# A minibinder against a Bradyrhizobium DUF2148 protein

Our target is a DUF2148 domain-containing protein from Bradyrhizobium, or possibly one domain of it: MFDSARVGGHVPGLSLVDDGWRHIVCRAIARIATAVGTSPLKITAISRRSGVLRLDYDRSSSIARLPDIEAAIQYAIALAEAGSACTCERCGREGCLHQVGSELVTACVAHANGVKVREVRGFENLHVVRSFDGKRPGPIILGRYDRITDVFVAVDPRSLPAKE

Our starting point is this 84-residue minibinder: MKVKLKIEPSKYSSSYGIDEYFRFIGDSLIIEIEDSKITYTLEIDKNKPDVDVPEVLEKIIDLFNEGKLDEAKEYAKVLLEANQ

Structure prediction before any mutation:
Amino acid sequence: MFDSARVGGHVPGLSLVDDGWRHIVCRAIARIATAVGTSPLKITAISRRSGVLRLDYDRSSSIARLPDIEAAIQYAIALAEAGSACTCERCGREGCLHQVGSELVTACVAHANGVKVREVRGFENLHVVRSFDGKRPGPIILGRYDRITDVFVAVDPRSLPAKE
Amino acid sequence: MKVKLKIEPSKYSSSYGIDEYFRFIGDSLIIEIEDSKITYTLEIDKNKPDVDVPEVLEKIIDLFNEGKLDEAKEYAKVLLEANQ
């Protein structure tokens, strides 16, 4: 599974595979592989930005340009990014965002090496994501990521707490 | 609301039509919109009296669903400028 994603030596796959986000990356790659079937698709980068996993792929691929397949790939990436935002990058246990110097890092209490970023009540794990029903893209929604079931649950923005 | 304009290089790109996603950091909604290699970061403090975060989210999501990505970027930019 991981080996099908390696191209160009640009992917930090071996080192990232040993990190706490390994299972998130494997799951995303498995979902992408299912979406593209037997067609090749290159994962061009695996990186971190502001405490969140980033997964890049070759968007010039003809298979990736098919709308339903593109939607499946993007949804798999959205789940991986959301999962990484609540998963310790070192050990894979549940984590939250910390400020470490000038950097943001998602970590559990055992690996936190900085100040926990205060969460806004009612706004935890919220993401703007294009919904996907397993076959076709749906509307862009506000989704709350559920780490246990690895899904987005749609949230009406107007149901969020007002100020106070 | 504290509004931050942030310029940083990016090593990835997206064909999704939404170059950023929204996340909350502390008391702030972070909206990251990527244009080429420049990232614009809008930090909206939910405690500022002149910003209704649910309304902002609803409007941006509506604009995205209408295919009005340039208007969504402009709306985020107006929010940034109004809070500086």

The site combines target strands, which carry Arg49, Arg54, Leu97, Val128, Ile140 and Leu142, with the loop holding Val120 and Phe123 and a short helix at Pro157 and Arg158. The binder meets it mainly with its second strand and first helix. Every structure and outcome here comes from a structural model, so treat them as plausible but untested predictions.

## The second strand and the helix

We begin with two binder mutations, glutamate 20 to phenylalanine and glutamate 43 to aspartate. Once both are in, binding is expected to increase relative to the starting design. Neither glutamate has a steady contact, nor does Asp43 in the fourth strand, but Phe20 in the second strand packs against the target's Val128. Covering that nonpolar side chain may help, although the pose also shifts and the binder's Glu8 loses its salt bridge to target Arg49. Both mutations go forward, and this variant becomes the current lead.

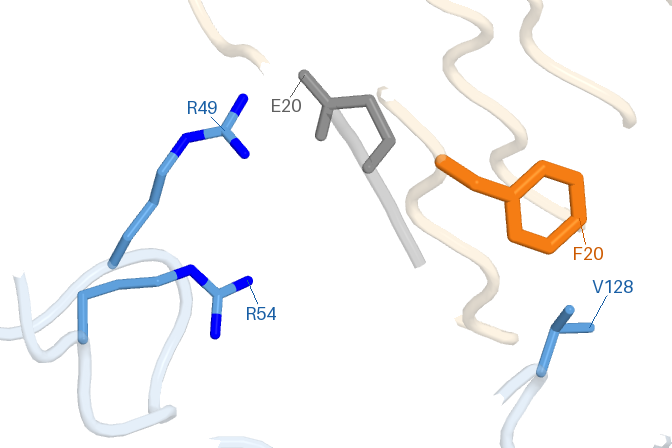
Glutamate 20 to phenylalanine near target Arg49, Arg54 and Val128, with the old side chain gray, the new one orange and the target's residues blue. Each close-up shows one of several predicted models, with close polar atoms joined by dashes; a bond that most other predictions lack is treated as absent in the text.

With tyrosine 12 to leucine and asparagine 65 to methionine in place, predicted binding falls sharply, and the model cannot place the binder reliably. In the current lead, Tyr12 in the first strand makes no steady contact, while Asn65 on the helix rests on target Pro139 and Ile140 and hydrogen bonds to the Ile140 backbone. Methionine lacks that amide, which suggests a cause without proving one.

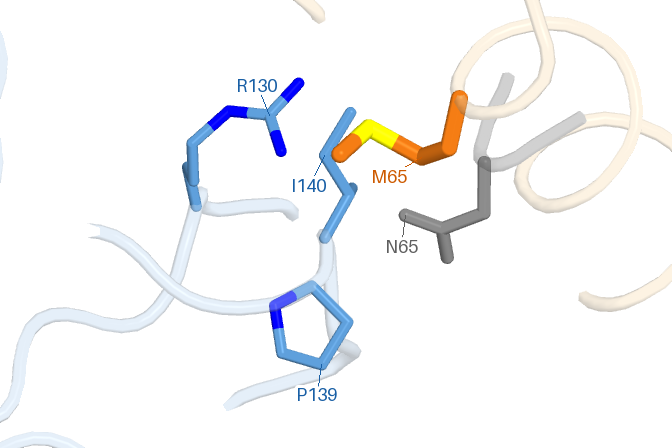
Asparagine 65 to methionine, overlaid on the earlier pose, with target Arg130, Pro139 and Ile140.

Next come arginine 23 to aspartate and glutamate 58 to leucine, and this variant is predicted to bind less strongly than the current lead. The binder's Arg23 hydrogen bonds to the backbone of target Ser50 and lies against Leu97; the short, acidic aspartate does neither. On the helix, Leu58 keeps the packing on target Pro157 and Arg158 and removes a negative charge near Asp156, but the pose moves and helix contacts with target Phe123 and Val128 disappear.

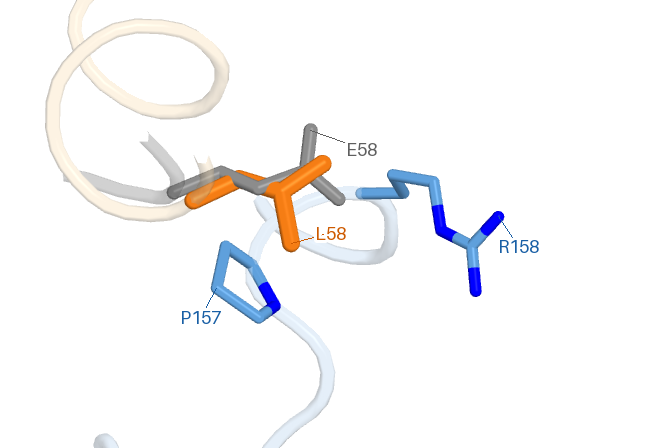
Glutamate 58 to leucine beside target Pro157 and Arg158.

In the variant with serine 14 to asparagine and tyrosine 21 to phenylalanine, the modelled interaction is weakened. The binder's Ser14 only grazes target Arg59, while Tyr21 packs on Arg54, and neither replacement holds a contact. Perhaps the hydroxyl helps seat the ring in these polar surroundings.

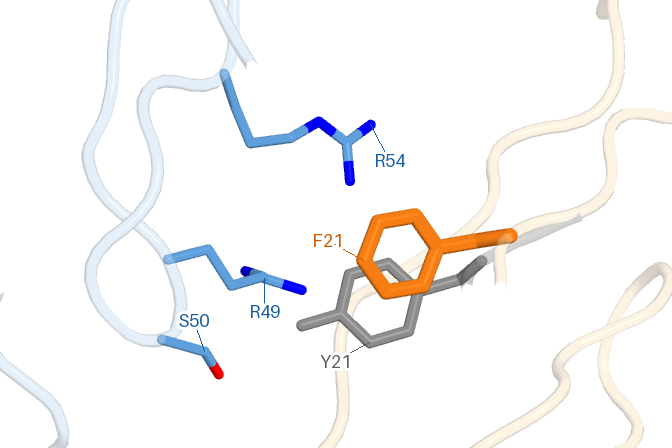
Tyrosine 21 to phenylalanine near target Arg49, Ser50 and Arg54.

Once we try tyrosine 21 to alanine with arginine 23 to isoleucine, binding is expected to decrease. The pose shifts, and both strand positions let go of the target. Alanine is presumably too small to reach target Arg54, and isoleucine has no side-chain donor for the Ser50 backbone.

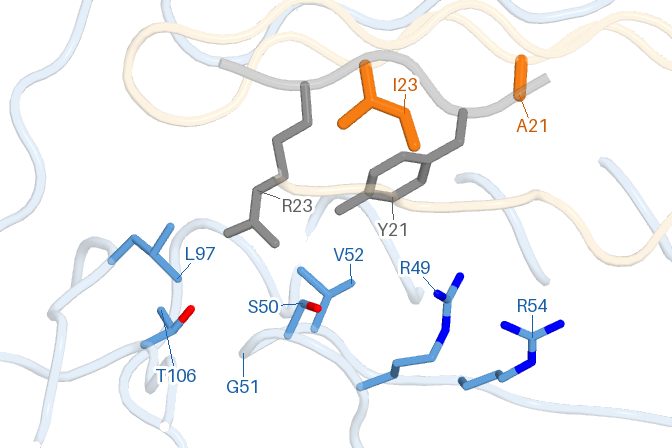
Tyrosine 21 to alanine and arginine 23 to isoleucine, with target Ser50, Arg54, Leu97 and their neighbors.

With arginine 23 to lysine and asparagine 47 to aspartate, predicted binding falls. In a shifted pose, Lys23 merely brushes target Ser50 and Val52, and the hydrogen bond is gone. Loop position 47, previously out of contact, only just reaches target Lys163. Positive charge alone seems insufficient at 23, where arginine's reach and broad guanidinium group may matter.

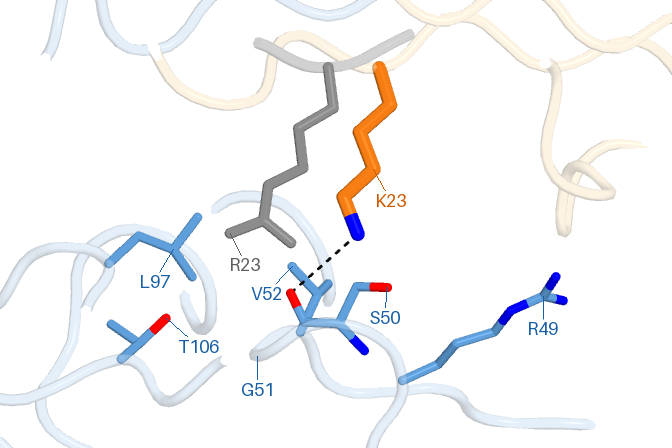
Arginine 23 to lysine near target Ser50, Val52 and Leu97.

## The helix face and its neighbors

Now take tyrosine 12 to phenylalanine with leucine 57 to alanine. This variant is predicted to bind far less strongly than the current lead, and no dependable pose emerges. The binder's Leu57 packs on target Leu142, so alanine could leave a hole under the helix. But Tyr12, despite having no steady contact, also changes in the earlier variant that cannot be placed, so either mutation could be responsible.

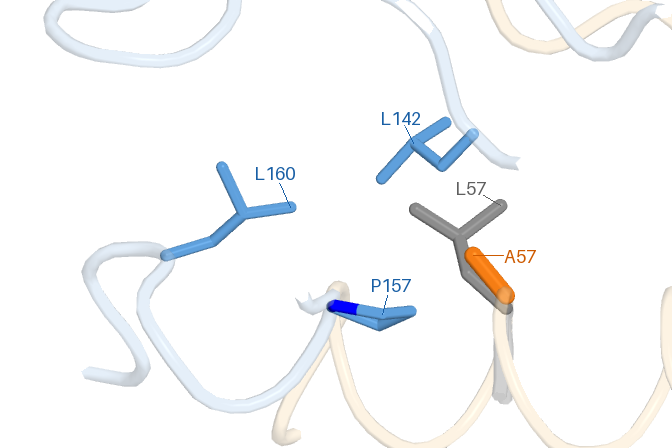
Leucine 57 to alanine, overlaid on the earlier pose, with target Leu142, Pro157 and Leu160.

In the variant with valine 3 to isoleucine and phenylalanine 64 to leucine, the predicted interaction is strengthened. Loop position 3 has no steady contact either way, and on the helix Leu64 packs on target Ile140 just as the ring does. The pose adjusts, and the binder's Arg23 now also packs on target Ser50. The smaller leucine may let the helix settle, but the contacts do not establish why this works. We carry both mutations into the current lead.

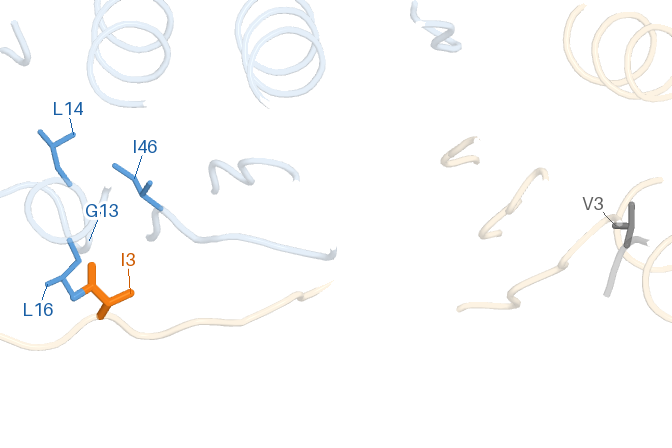
Valine 3 to isoleucine, with the old binder overlaid on the new pose and target Gly13, Leu14, Leu16 and Ile46 drawn.

Once valine 56 to isoleucine and glutamate 58 to isoleucine enter the helix, binding is expected to decrease. Position 56 stays off the target, and Ile58 keeps the packing on target Pro157 and Arg158. The binder shifts, gaining packing elsewhere, but its Asp52 loses a salt bridge to Arg158, which may be the cost.

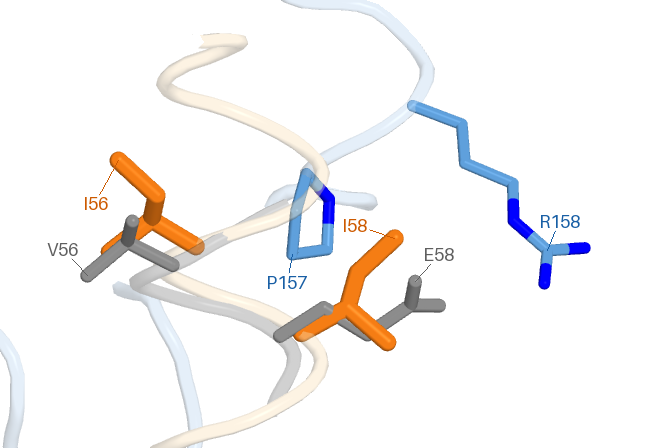
Glutamate 58 to isoleucine and valine 56 to isoleucine, with target Pro157 and Arg158.

## Along the second strand

With glycine 17 to tyrosine and phenylalanine 24 to tyrosine, predicted binding falls steeply. The binder's Gly17 lightly touches target Arg130 and Ile140, whereas the bulky Tyr17 lies against Glu70 in a changed pose. Phe24 packs on target Phe123 and Leu126, but Tyr24 keeps only Phe123, perhaps because a hydroxyl suits this greasy patch poorly.

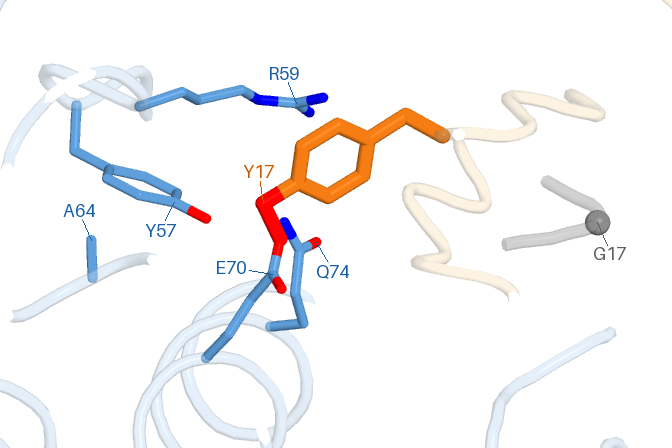
Glycine 17 to tyrosine, with the old binder overlaid on the new pose, near target Arg59, Glu70 and Gln74.

We turn to phenylalanine 22 to methionine with valine 53 to isoleucine, a variant expected to bind less strongly than the current lead. Met22 still packs on target Val128 and adds a backbone hydrogen bond to it, while Ile53 on the helix keeps target Phe123. Yet the pose moves, costing binder Ile25 its packing on target Leu97 and binder Asp52 its salt bridge. A local gain can come with losses farther away.

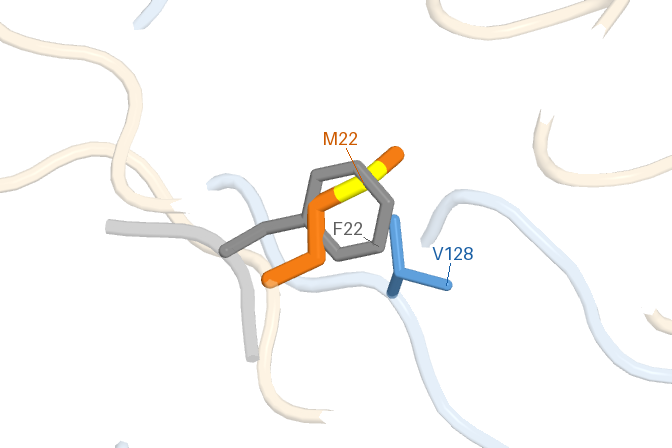
Phenylalanine 22 to methionine against target Val128.

In the variant with phenylalanine 22 to leucine and isoleucine 25 to proline, the modelled interaction is greatly weakened. Leu22 keeps the contact with target Val128. However, Ile25 packs on target Leu97 and Leu104, while Pro25 only skims Val117, and the neighboring Phe24 slips off target Leu126. Proline, with its constrained backbone and missing amide hydrogen, may distort the strand.

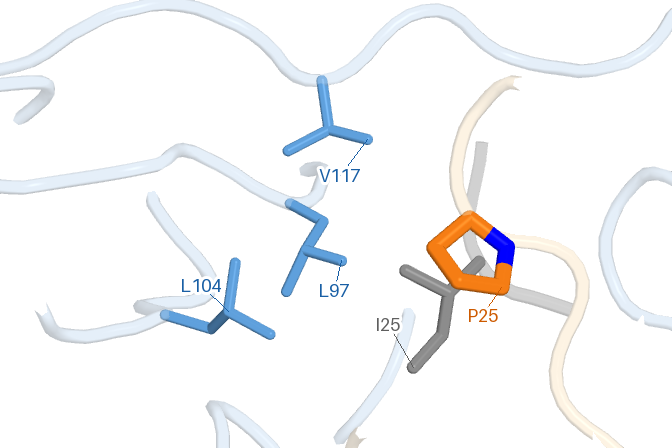
Isoleucine 25 to proline near target Leu97, Leu104 and Val117.

Once we combine arginine 23 to asparagine with asparagine 65 to phenylalanine, binding is expected to drop drastically, and the model finds no convincing placement. These mutations replace the binder side chains that hydrogen bond to the target backbone at Ser50 and Ile140. Asparagine is probably too short for the first role, and phenylalanine cannot fill the second.

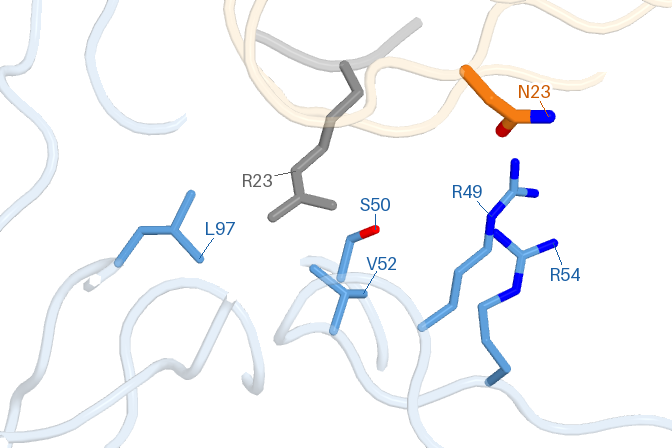
Arginine 23 to asparagine, overlaid on the earlier pose, near target Ser50, Val52 and Leu97.

## Around the target's Phe123 loop

With phenylalanine 22 to serine and lysine 46 to leucine, predicted binding falls. Ser22 stays against target Val128 and hydrogen bonds to its backbone, but the pose shifts and the binder's Ile25 leaves target Leu97. In a binder loop, Leu46 reaches both target Val120 and Phe123, where lysine touches only Val120. The missing ring at 22 may outweigh that extra packing.

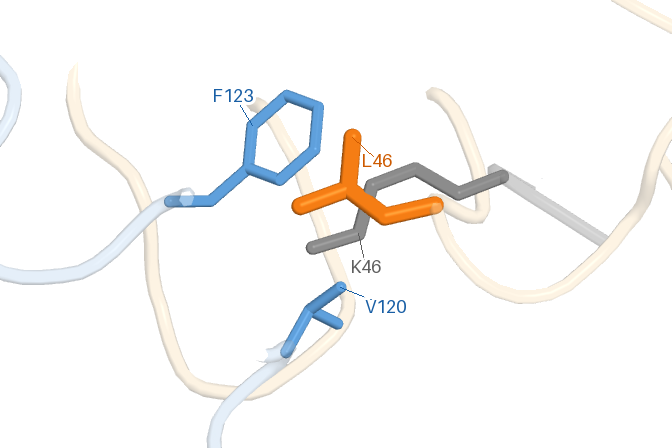
Lysine 46 to leucine beside target Val120 and Phe123.

Consider serine 15 to histidine with phenylalanine 24 to tyrosine: this variant is predicted to bind less strongly than the current lead. Loop position 15 goes from no steady contact to grazing target Arg54. Tyr24 again gives up target Leu126, this time lying on Val120 and Phe123, which adds to our suspicion of the hydroxyl. The shifted pose also brings the binder's Lys37 near the like charge of target Arg49.

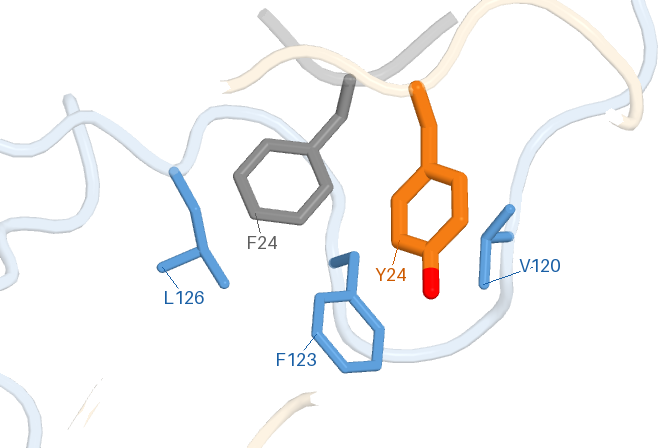
Phenylalanine 24 to tyrosine among target Val120, Phe123 and Leu126.

In the variant with lysine 46 to leucine and valine 53 to isoleucine, the predicted interaction is strengthened. Leu46 adds target Phe123 to its Val120 contact, and Ile53, like the valine, packs on Phe123, so more hydrocarbon plausibly surrounds that ring. As the pose shifts, the binder's Asp50 gains a backbone hydrogen bond with target Lys163 and its Pro54 reaches Ala162, while its Glu32 and Leu57 lose contacts. Both mutations join the current lead. Each has appeared before alongside a replacement of Phe22, which suggests that losing that ring is what hurts those variants.

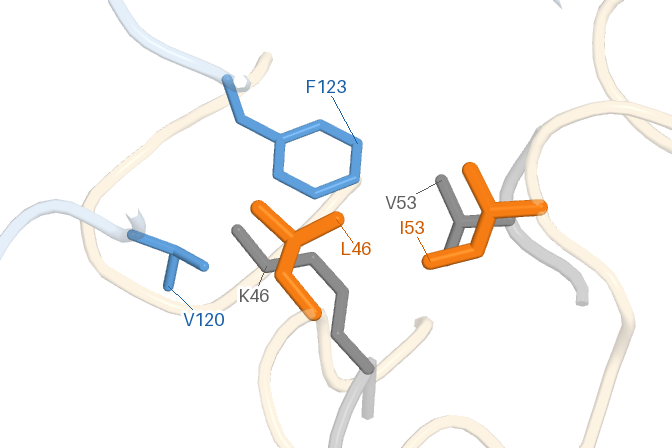
Lysine 46 to leucine and valine 53 to isoleucine, with target Val120 and Phe123.

## Charged neighbors and helix packing

Once tyrosine 21 to lysine and glutamate 58 to isoleucine are in, binding is expected to stay about level, and we keep the current lead. The binder's Tyr21 now has no steady contact, and lysine puts a positive charge near target Arg49. Ile58 retains the packing on target Pro157 and Arg158, giving up both a salt bridge to Arg158 and a repulsion from Asp156. Those effects may roughly cancel.

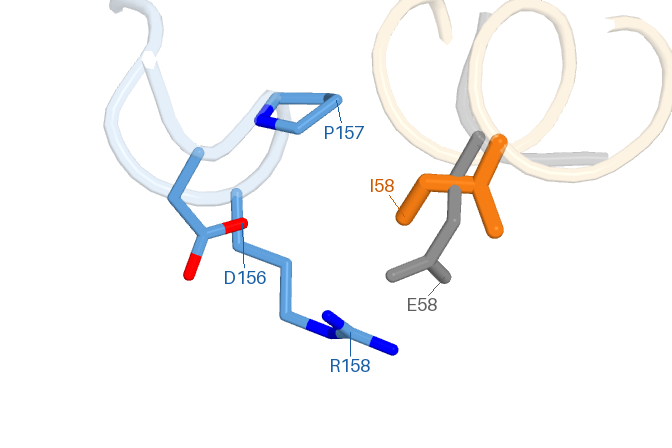
Glutamate 58 to isoleucine near target Asp156, Pro157 and Arg158.

With lysine 11 to glutamate and isoleucine 61 to asparagine, predicted binding falls. Position 11, in the first strand, only brushes target Arg59 with either charge. On the helix, Ile61 packs into target Val128, Ile140 and Leu142, which Asn61 scarcely touches. A polar amide on this nonpolar surface is the likelier problem.

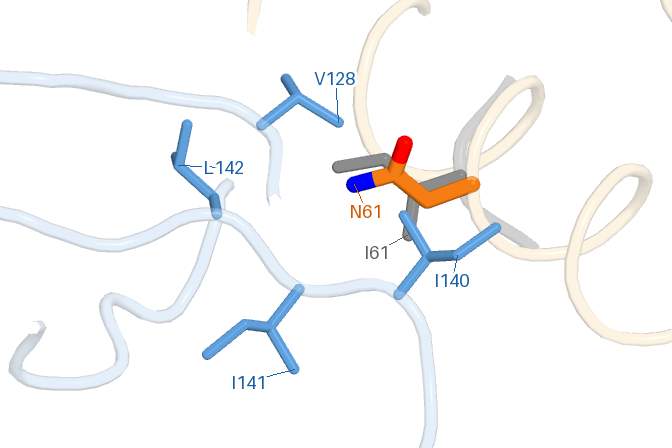
Isoleucine 61 to asparagine among target Val128, Ile140, Ile141 and Leu142.

## What this target wants

The best design carries Ile3, Phe20, Asp43, Leu46, Ile53 and Leu64. It has a confidently modelled interface and is predicted to bind far better than the start: MKIKLKIEPSKYSSSYGIDFYFRFIGDSLIIEIEDSKITYTLDIDLNKPDVDIPEVLEKIIDLLNEGKLDEAKEYAKVLLEANQ

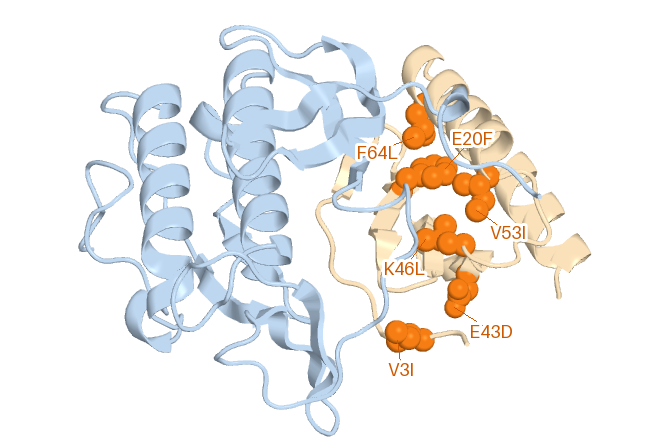
The final complex, with the target pale blue, the binder pale orange and side chains that differ from the start as orange spheres.

Because the mutations come in pairs, lessons about single positions remain inferences. The predictions favor broad nonpolar coverage. On the binder's strand, that means Phe22 on target Val128, Phe24 on Phe123, Leu126 and Leu142, and Ile25 on Leu97. Binder Leu46 and Ile53 flank target Phe123, while binder Ile61 and Leu64 cover the region around Ile140. Phe20 arrives with a predicted gain but has no steady contact in the final complex.

The predictions also favor two polar anchors, binder Arg23 and Asn65, bonded to the target backbone at Ser50 and Ile140. The binder's Tyr12, which ends up hydrogen bonded to target Arg130, looks worth keeping, while position 58 seems more tolerant.

They disfavor replacing those anchors or the ring at 22, adding a hydroxyl at 24, and putting proline at 25 or a polar side chain at 61. Bulk at 17 and alanine at 57 also call for caution.